Lys73 is the most distinctive residue of this site. It is a positively charged side chain on a helix, set among largely nonpolar neighbours, and it belongs to the Tyr-x-x-x-Lys motif (here Tyr69 to Lys73) that is typical of the catalytic centre in short-chain dehydrogenases. The target is 2-deoxy-D-gluconate 3-dehydrogenase from bacteria, and the binder is a minibinder of 67 residues. Every structure and every ranking below is computed by a structure prediction model; none is a laboratory measurement.

Target sequence: MVNNAGIIKRTPMIDMEVADFNAVIQVDLVAPFIVSKAVAKGMIERGGGKIINICSMMSELGRDSVSAYAAAKGGLKMLTKNMATEWAKFNIQTNGIGPGYFATSQTAPIRVDGHPFNDFIISRTPAARWGDPTDLQGAAIFLSSKASDFVNGHVLYVDGGILATIGKPSNED

Starting binder sequence: SKSVEELIEEAEKQMEEDESGVIVFGGPVFIPSPPIYADDDDDDEESEKKRGLKVADKIIEYLENNQ

The predicted pose of the binder on its target:
Amino acid sequence: MVNNAGIIKRTPMIDMEVADFNAVIQVDLVAPFIVSKAVAKGMIERGGGKIINICSMMSELGRDSVSAYAAAKGGLKMLTKNMATEWAKFNIQTNGIGPGYFATSQTAPIRVDGHPFNDFIISRTPAARWGDPTDLQGAAIFLSSKASDFVNGHVLYVDGGILATIGKPSNED
Amino acid sequence: SKSVEELIEEAEKQMEEDESGVIVFGGPVFIPSPPIYADDDDDDEESEKKRGLKVADKIIEYLENNQ
Repeated sequence: MVNNAGIIKRTPMIDMEVADFNAVIQVDLVAPFIVSKAVAKGMIERGGGKIINICSMMSELGRDSVSAYAAAKGGLKMLTKNMATEWAKFNIQTNGIGPGYFATSQTAPIRVDGHPFNDFIISRTPAARWGDPTDLQGAAIFLSSKASDFVNGHVLYVDGGILATIGKPSNED
Repeated sequence: SKSVEELIEEAEKQMEEDESGVIVFGGPVFIPSPPIYADDDDDDEESEKKRGLKVADKIIEYLENNQ
């Protein structure tokens, strides 16, 4: 499946044009910066609020051919921390959710028995499954509610344990 | 690809049209505090759960369109 939605440009870094790199940075990093500035003004007037940035496994990990996306999502992790630092005095908490690999309609074609990427995700994930929509509910409720009033500048990864492990060879099952 | 100006216009339109205060654009989700005069029912555990479930649905929608 070719994913060319305009958020990820899949090209080896040595072959990636600067203009394509910049386009990804504009959408995935600069736009969140612009929107957050505009929304924060209203939150300050109302006496606070909560911001949840959508991060990624690529906020922490590299992957072939996604250099611009990884740079943007790494930058968004750091922007989350800086927004938390500057806006805490306004009673604004800024956090992130970093989804792992989720069962969506877009991933349905590859989530089939014998597909190499399906096998990779199952073996790489300690929970040994794709995430599903209900797996995000707890994180979203927690980070959007007063229960998280002292959680600020944190990216909560909902990944079934991917970032906690070195992984294991596929032949150890 | 969208220009920076187009992205600003989309965000401003969402902010102007969404009375719930939950804004989702290109990743960020914004949950402003209720106004001081807001109904206390808006801050109970059930209201927080409903807002959180809306946020979770928007994150999945983002993944559907951007993964």

In the starting model, the binder's Tyr62 hydrogen-bonds to Lys73 of the target. Around that point the binder offers two kinds of surface. Its second strand lies along the target strand Lys50 to Ile54, where Val29 and Ile31 form backbone hydrogen bonds with Ile52 and Lys50, and Phe30 packs against Val35, Ser36, Val39, Met43 and Ile51. Its second helix, roughly residues 48 to 64, covers target residues such as Leu136, Gln137, Ala140 and Ile141. Mutations written with "p." are always in the binder. The starting design serves as the first running best.

## Candidate 1: p.Gly52Trp and p.Val55Met

This candidate ranks lower than the starting design, which stays the running best. Both positions are on the second helix. Gly52 lightly touches the target's Ala140, Ile141 and Ser144, while Val55 packs on Ala140. After the mutations, the model places neither Trp52 nor Met55 with confidence. A likely reason is size, since both new side chains are larger than the ones they replace and the target surface here is already close. The pair cannot show which mutation matters more.

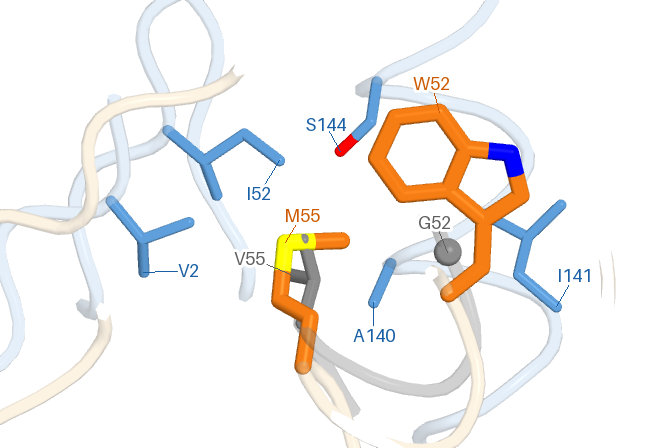
Close-up of p.Gly52Trp and p.Val55Met near Val2, Ile52, Ala140, Ile141 and Ser144 of the target; the old side chains are gray, the new ones orange and the target's residues blue. These views use one predicted model apiece and draw its polar contacts as dashes; the discussion ignores those that don't recur across predictions.

## Candidate 2: p.Val55Lys and p.Gln67Arg

Predicted binding is reduced, and the starting design remains the running best. Val55 packs on the target's Ala140, and Gln67, at the binder's C-terminal end, makes a backbone hydrogen bond to Gln106. Neither replacement is placed confidently. Lys55 would put a positive charge beside the small, nonpolar Ala140, which may be a poor match. The effect of Arg67 cannot be separated from it.

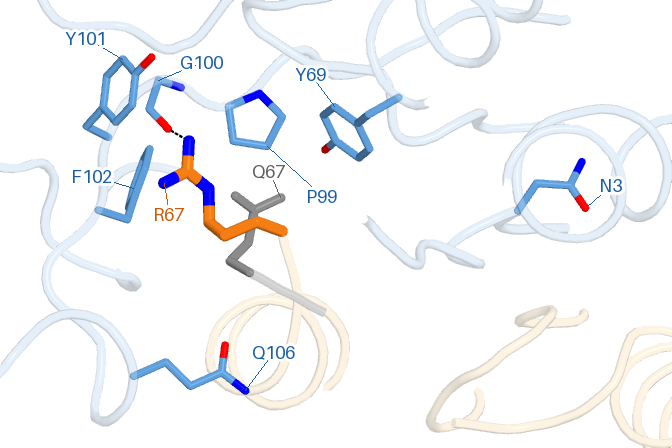
Close-up of p.Gln67Arg near Asn3, Tyr69, Pro99, Gly100, Tyr101, Phe102 and Gln106 of the target.

## Candidate 3: p.Phe25Leu and p.Ile60Trp

This pair is predicted to stabilize the complex, so both mutations are carried forward in a new running best. On the first strand, Leu25 packs on the target's Val35 just as Phe25 does. The larger change is on the second helix. Ile60 packs on Pro133 and Leu136, whereas Trp60 packs on Phe102, Ala103, Thr104 and Pro133. Gln67 also comes to pack on Gln106. The broad aromatic side chain of Trp60 probably helps by covering more of the target, but the two mutations arrive together and the gain cannot be assigned to one.

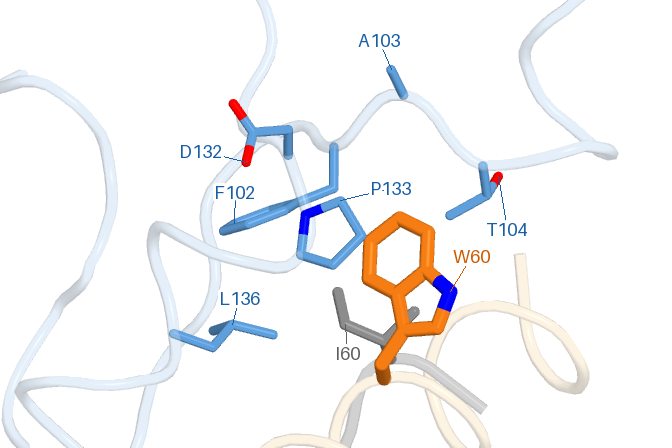
Close-up of p.Ile60Trp near Phe102, Ala103, Thr104, Asp132, Pro133 and Leu136 of the target.

## Candidate 4: p.Gly26Glu and p.Ser33Pro

The combination is predicted to be deleterious, and the running best does not change. Gly26 sits in a loop with light contact to the target's Val2, Asn4 and Pro32. Ser33, in the loop after the second strand, shares a backbone hydrogen bond with Gly48. In the new model neither Glu26 nor Pro33 has a confident position, and that hydrogen bond is gone. Proline has less capacity for backbone hydrogen bonding than serine, which may explain part of the loss. How Glu26 would fare without Pro33 remains open.

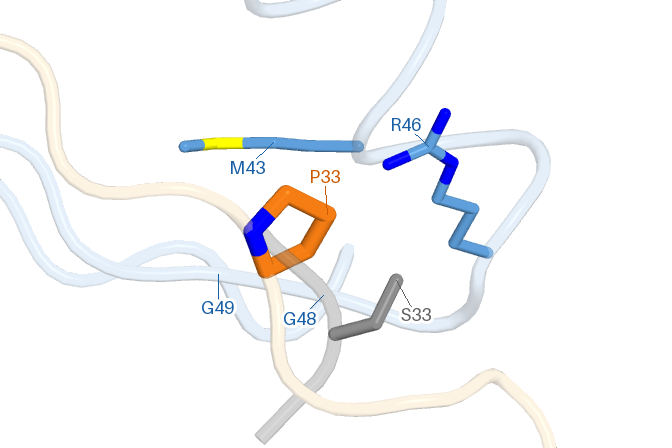
Close-up of p.Ser33Pro near Met43, Arg46, Gly48 and Gly49 of the target.

## Candidate 5: p.Ile23Phe

Predicted binding is essentially unchanged, and Ile23 is kept. This residue, on the first strand, has no steady contact with the target. Phe23 does gain one, packing on Val39. Elsewhere, however, Tyr62 no longer packs on Gly6, and Gln67 no longer packs on Gln106. The new nonpolar contact may simply be offset by these losses.

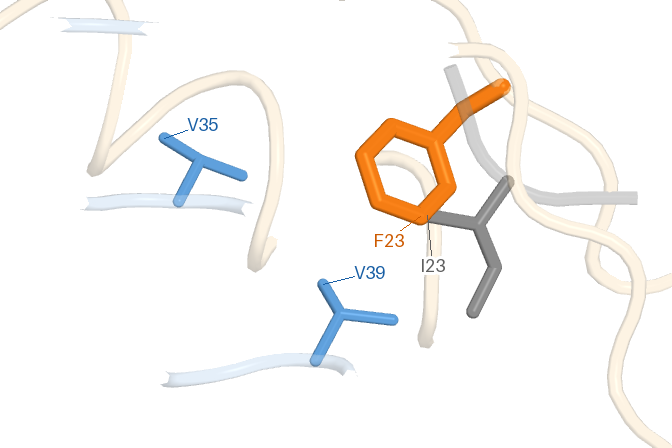
Close-up of p.Ile23Phe near Val35 and Val39 of the target.

## Candidate 6: p.Val24Ile

This mutation is predicted to be neutral, and the running best keeps Val24. That side chain, next along the first strand, only grazes the target's Asn4. Ile24 loses even this light contact, and Gln67 again stops packing on Gln106. Extra nonpolar bulk probably has little to offer beside a polar asparagine.

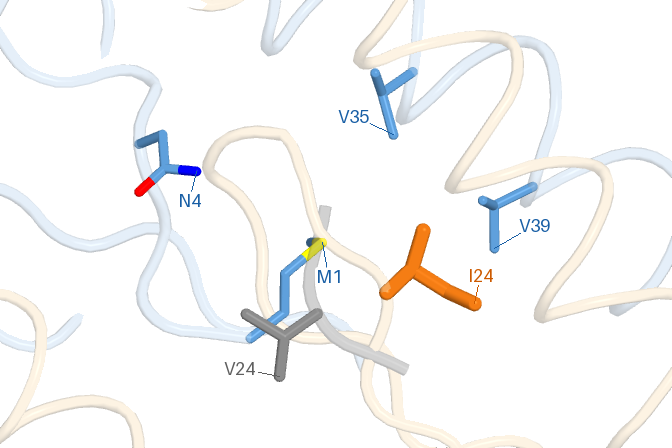
Close-up of p.Val24Ile near Met1, Asn4, Val35 and Val39 of the target.

## Candidate 7: p.Val24Ala

Here the candidate ranks higher, and p.Val24Ala joins the running best. Ala24 touches Asn4 as lightly as Val24 does, so its own contact does not account for the gain. The differences lie nearby: Gly26 and Gly27 now make backbone hydrogen bonds to Asn4, and Gln67 forms a backbone hydrogen bond with Gly6 while losing its packing on Gln106. A smaller side chain may let the neighbouring loop approach the target more closely.

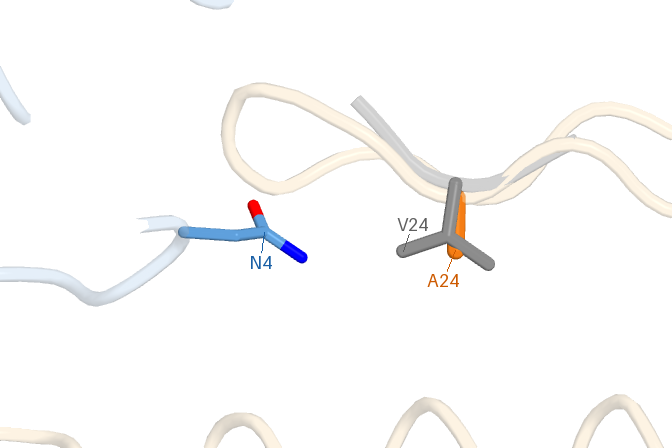
Close-up of p.Val24Ala near Asn4 of the target.

## Candidate 8: p.Val29Ala and p.Glu48Gln

This pair is predicted to destabilize the complex, and neither mutation is kept. Direct contacts at both positions survive. Ala29 keeps the backbone hydrogen bond with Ile52, and Gln48 still packs on Ser145 and Lys146 and hydrogen-bonds to the backbone of Lys146. The binder as a whole shifts, though, and the hydrogen bonds from Gly26 and Gly27 to Asn4 disappear, as does the packing of Pro32 on Met43. Gln48 lacks the negative charge that Glu48 holds near Lys146, a possible contributor, but the local contacts do not settle the matter.

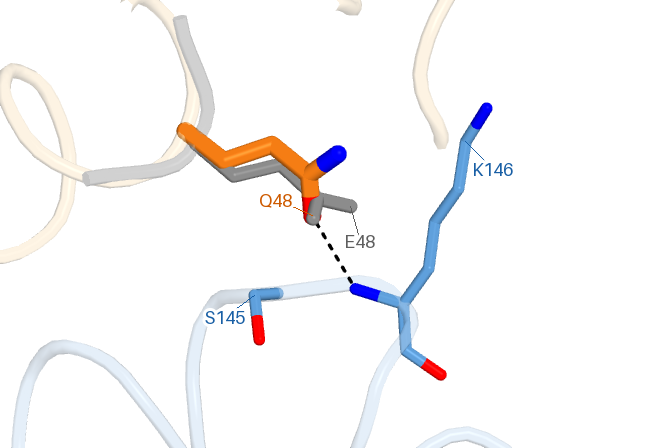
Close-up of p.Glu48Gln near Ser145 and Lys146 of the target.

## Candidate 9: p.Glu12Asp and p.Phe30Ile

Predicted binding is reduced, and the running best stands. Glu12, on the first helix, touches Ala38 only lightly, and Asp12 has no steady contact. Phe30 has far more to lose: it packs on Val35, Ser36, Val39, Met43 and Ile51. Ile30 instead packs on Ile54 and forms a backbone hydrogen bond with Ile52, as the binder shifts and Pro28 takes up new contacts with Ile54 and Leu76. The smaller, non-aromatic isoleucine probably cannot fill the space that phenylalanine occupies, although the paired mutation leaves some doubt.

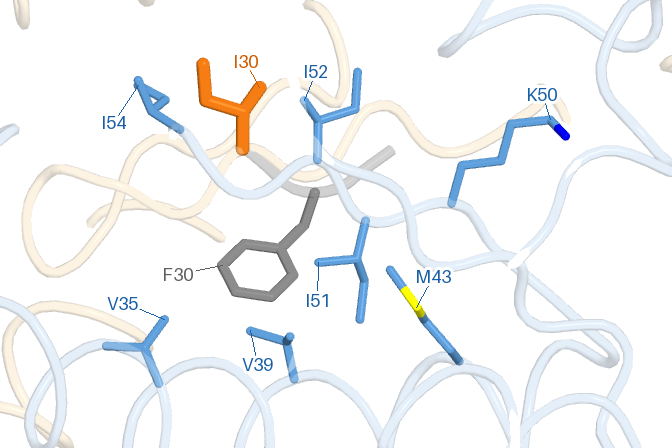
Close-up of p.Phe30Ile near Val35, Val39, Met43, Lys50, Ile51, Ile52 and Ile54 of the target.

## Candidate 10: p.Pro28Val

The mutation is predicted to be beneficial, and Val28 enters the running best. At the start of the second strand, Pro28 packs on the target's Pro32; Val28 keeps that contact and adds Asn53. Other contacts rearrange. Gly27 gains a backbone hydrogen bond with Ile54, Lys58 gains one from its backbone to Asn4, and Ile59 packs on Ile97, while Gly26 loses its hydrogen bond to Asn4 and Glu48 its packing on Lys146. Valine's nonpolar side chain appears to suit this spot, and the gains seem to outweigh the losses.

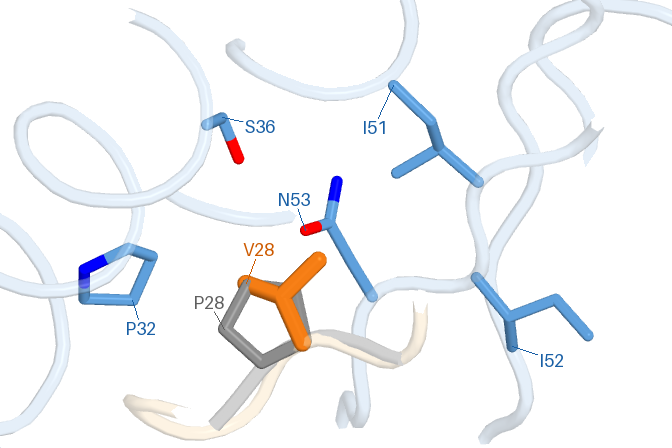
Close-up of p.Pro28Val near Pro32, Ser36, Ile51, Ile52 and Asn53 of the target.

## Candidate 11: p.Glu48Pro

This candidate ranks lower, so Glu48 is retained. At the beginning of the second helix, Glu48 packs on Ser145, and its side chain hydrogen-bonds to the backbone of Lys146. Pro48 has no steady contact with the target. Val28 and Ile59 also lose their packing on Asn53 and Ile97. The likely reason is that proline's side chain is uncharged and cannot form the hydrogen bond that glutamate makes.

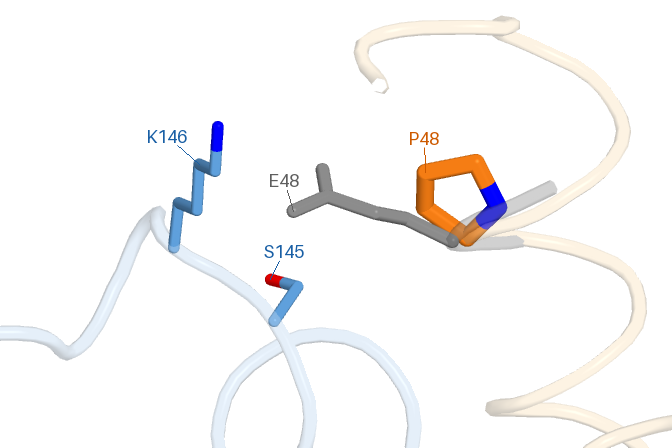
Close-up of p.Glu48Pro near Ser145 and Lys146 of the target.

## Candidate 12: p.Phe30Trp and p.Glu48Lys

The complex is predicted to be strongly destabilized, and the running best is untouched. Trp30 packs on the same five target residues as Phe30, so its contacts give no explanation. Lys48, in contrast, loses both the packing on Ser145 and the hydrogen bond to Lys146. Its positive charge near another lysine is a plausible problem. Still, the mutations come together, and a cost from the bulkier Trp30 cannot be excluded.

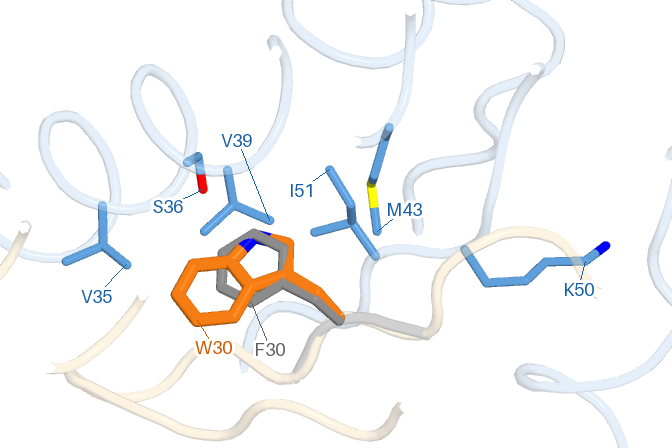
Close-up of p.Phe30Trp near Val35, Ser36, Val39, Met43, Lys50 and Ile51 of the target.

## Candidate 13: p.Leu53Val

Predicted binding is about the same, and Leu53 stays. This second-helix residue packs on the target's Gln137 and Ile141. The shorter Val53 only brushes both, and Val28 loses its contact with Asn53. Since valine is also nonpolar, the position probably tolerates some loss of size.

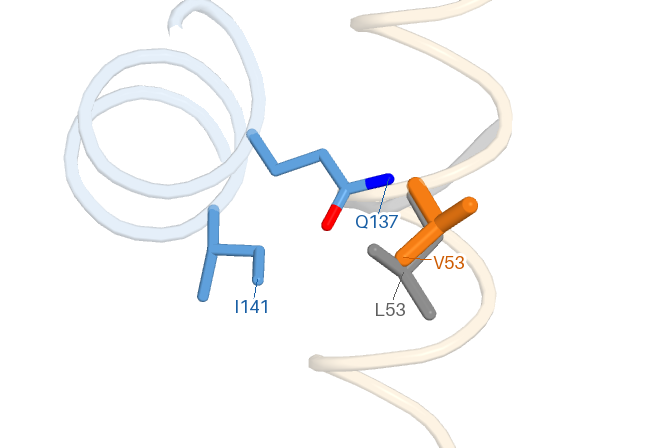
Close-up of p.Leu53Val near Gln137 and Ile141 of the target.

## Candidate 14: p.Glu48Arg

This mutation is predicted to be deleterious, and it is not carried forward. Arg48 packs on Lys146 but gives up the contact with Ser145 and the hydrogen bond to the backbone of Lys146. New contacts from Ile8 to Ala38 and from Glu10 to Asn3 do not compensate. Two positive charges now lie close together, which is the probable reason.

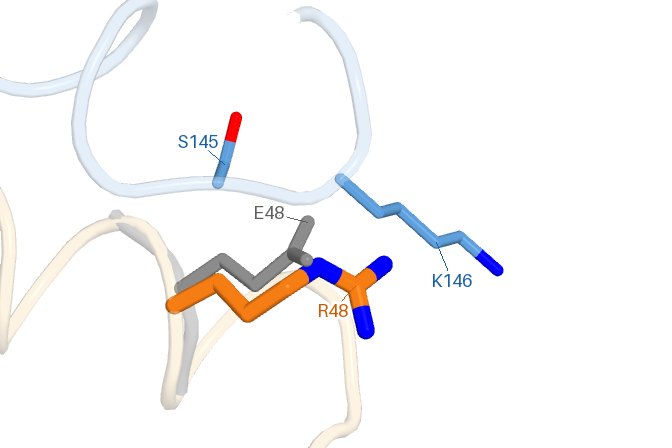
Close-up of p.Glu48Arg near Ser145 and Lys146 of the target.

## Candidate 15: p.Gly52Ala

The candidate ranks lower than the running best, which keeps Gly52. Glycine only skims Ala140, Ile141 and Ser144, and Ala52 packs properly on Ile141. Yet Leu53 loses its contact with Ile141, Ala56 with Leu136, and Ile59 with Ile97, while Pro35 gains one with Arg46. Even a small added side chain seems to crowd this part of the helix and disturb its neighbours.

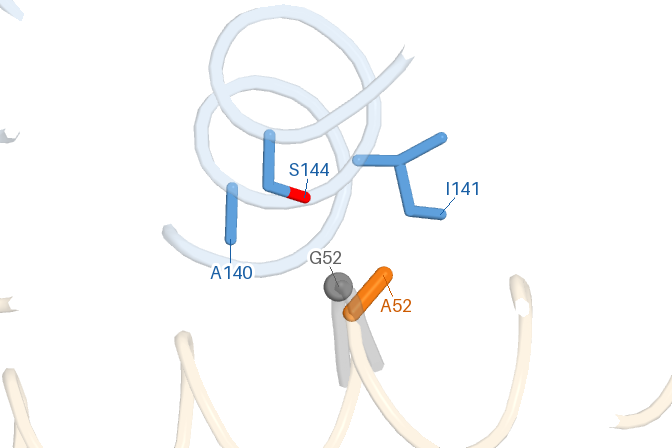
Close-up of p.Gly52Ala near Ala140, Ile141 and Ser144 of the target.

## Candidate 16: p.Gly26Glu and p.Lys58Phe

Together these mutations are predicted to improve binding, and both are carried forward. Gly26 has a backbone hydrogen bond with Asn3; Glu26 gives it up and packs on Ala31 and Val35. Phe58 retains the backbone hydrogen bond to Asn4 that Lys58 makes, with no new contact of its own. Ser33 now packs on Arg46 and Glu48 on Lys146, while Val28 loses Asn53. The larger Glu26 side chain may help by covering nonpolar surface, but the contacts do not reveal what Phe58 contributes.

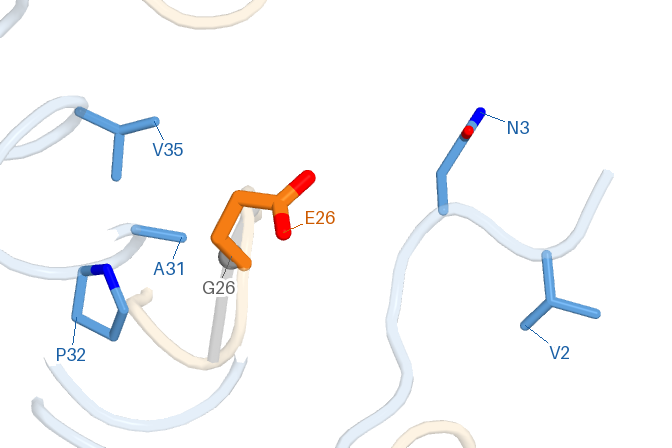
Close-up of p.Gly26Glu near Val2, Asn3, Ala31, Pro32 and Val35 of the target.

## The overall best and its lessons

Candidate 16 is the overall best, and it is predicted to bind far better than the starting design. It carries p.Val24Ala, p.Phe25Leu, p.Gly26Glu, p.Pro28Val, p.Lys58Phe and p.Ile60Trp.

Final binder sequence: SKSVEELIEEAEKQMEEDESGVIALEGVVFIPSPPIYADDDDDDEESEKKRGLKVADFIWEYLENNQ

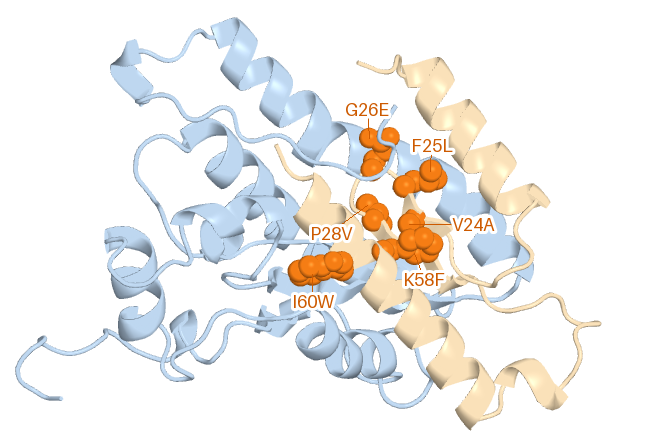
The whole final complex, with the target in pale blue, the binder in pale orange and the side chains that differ from the start as orange spheres.

The predictions favor a binder that pairs its second strand with the target strand Lys50 to Ile54 and lays its second helix over Leu136 to Ile141. On the strand, position 30 favors phenylalanine against Val35, Val39 and Met43; isoleucine and tryptophan both rank lower, though each is tried only alongside another mutation. Position 28 favors a nonpolar valine, and position 24 a small alanine. Keeping Ser33 near Gly48 looks prudent, but proline there is tested only in a pair.

At the start of the helix, position 48 favors a negatively charged glutamate beside Lys146. Proline and arginine each rank lower on their own, and the pairs containing glutamine or lysine do too. Position 52 favors glycine, because even alanine is predicted to cost binding. Position 53 needs a nonpolar side chain but accepts leucine or valine. Position 55 seems to want a compact, nonpolar valine against Ala140, a lesson that rests on paired mutations alone. Position 60 appears to reward a broad aromatic that reaches Phe102 and Thr104, again with a partner mutation sharing the credit. Glu26 belongs to one lower-ranking pair and one higher-ranking pair, so its value may depend on what accompanies it.

What the predictions advise against is positive charge near Lys146, added bulk at position 52, and the loss of phenylalanine at position 30.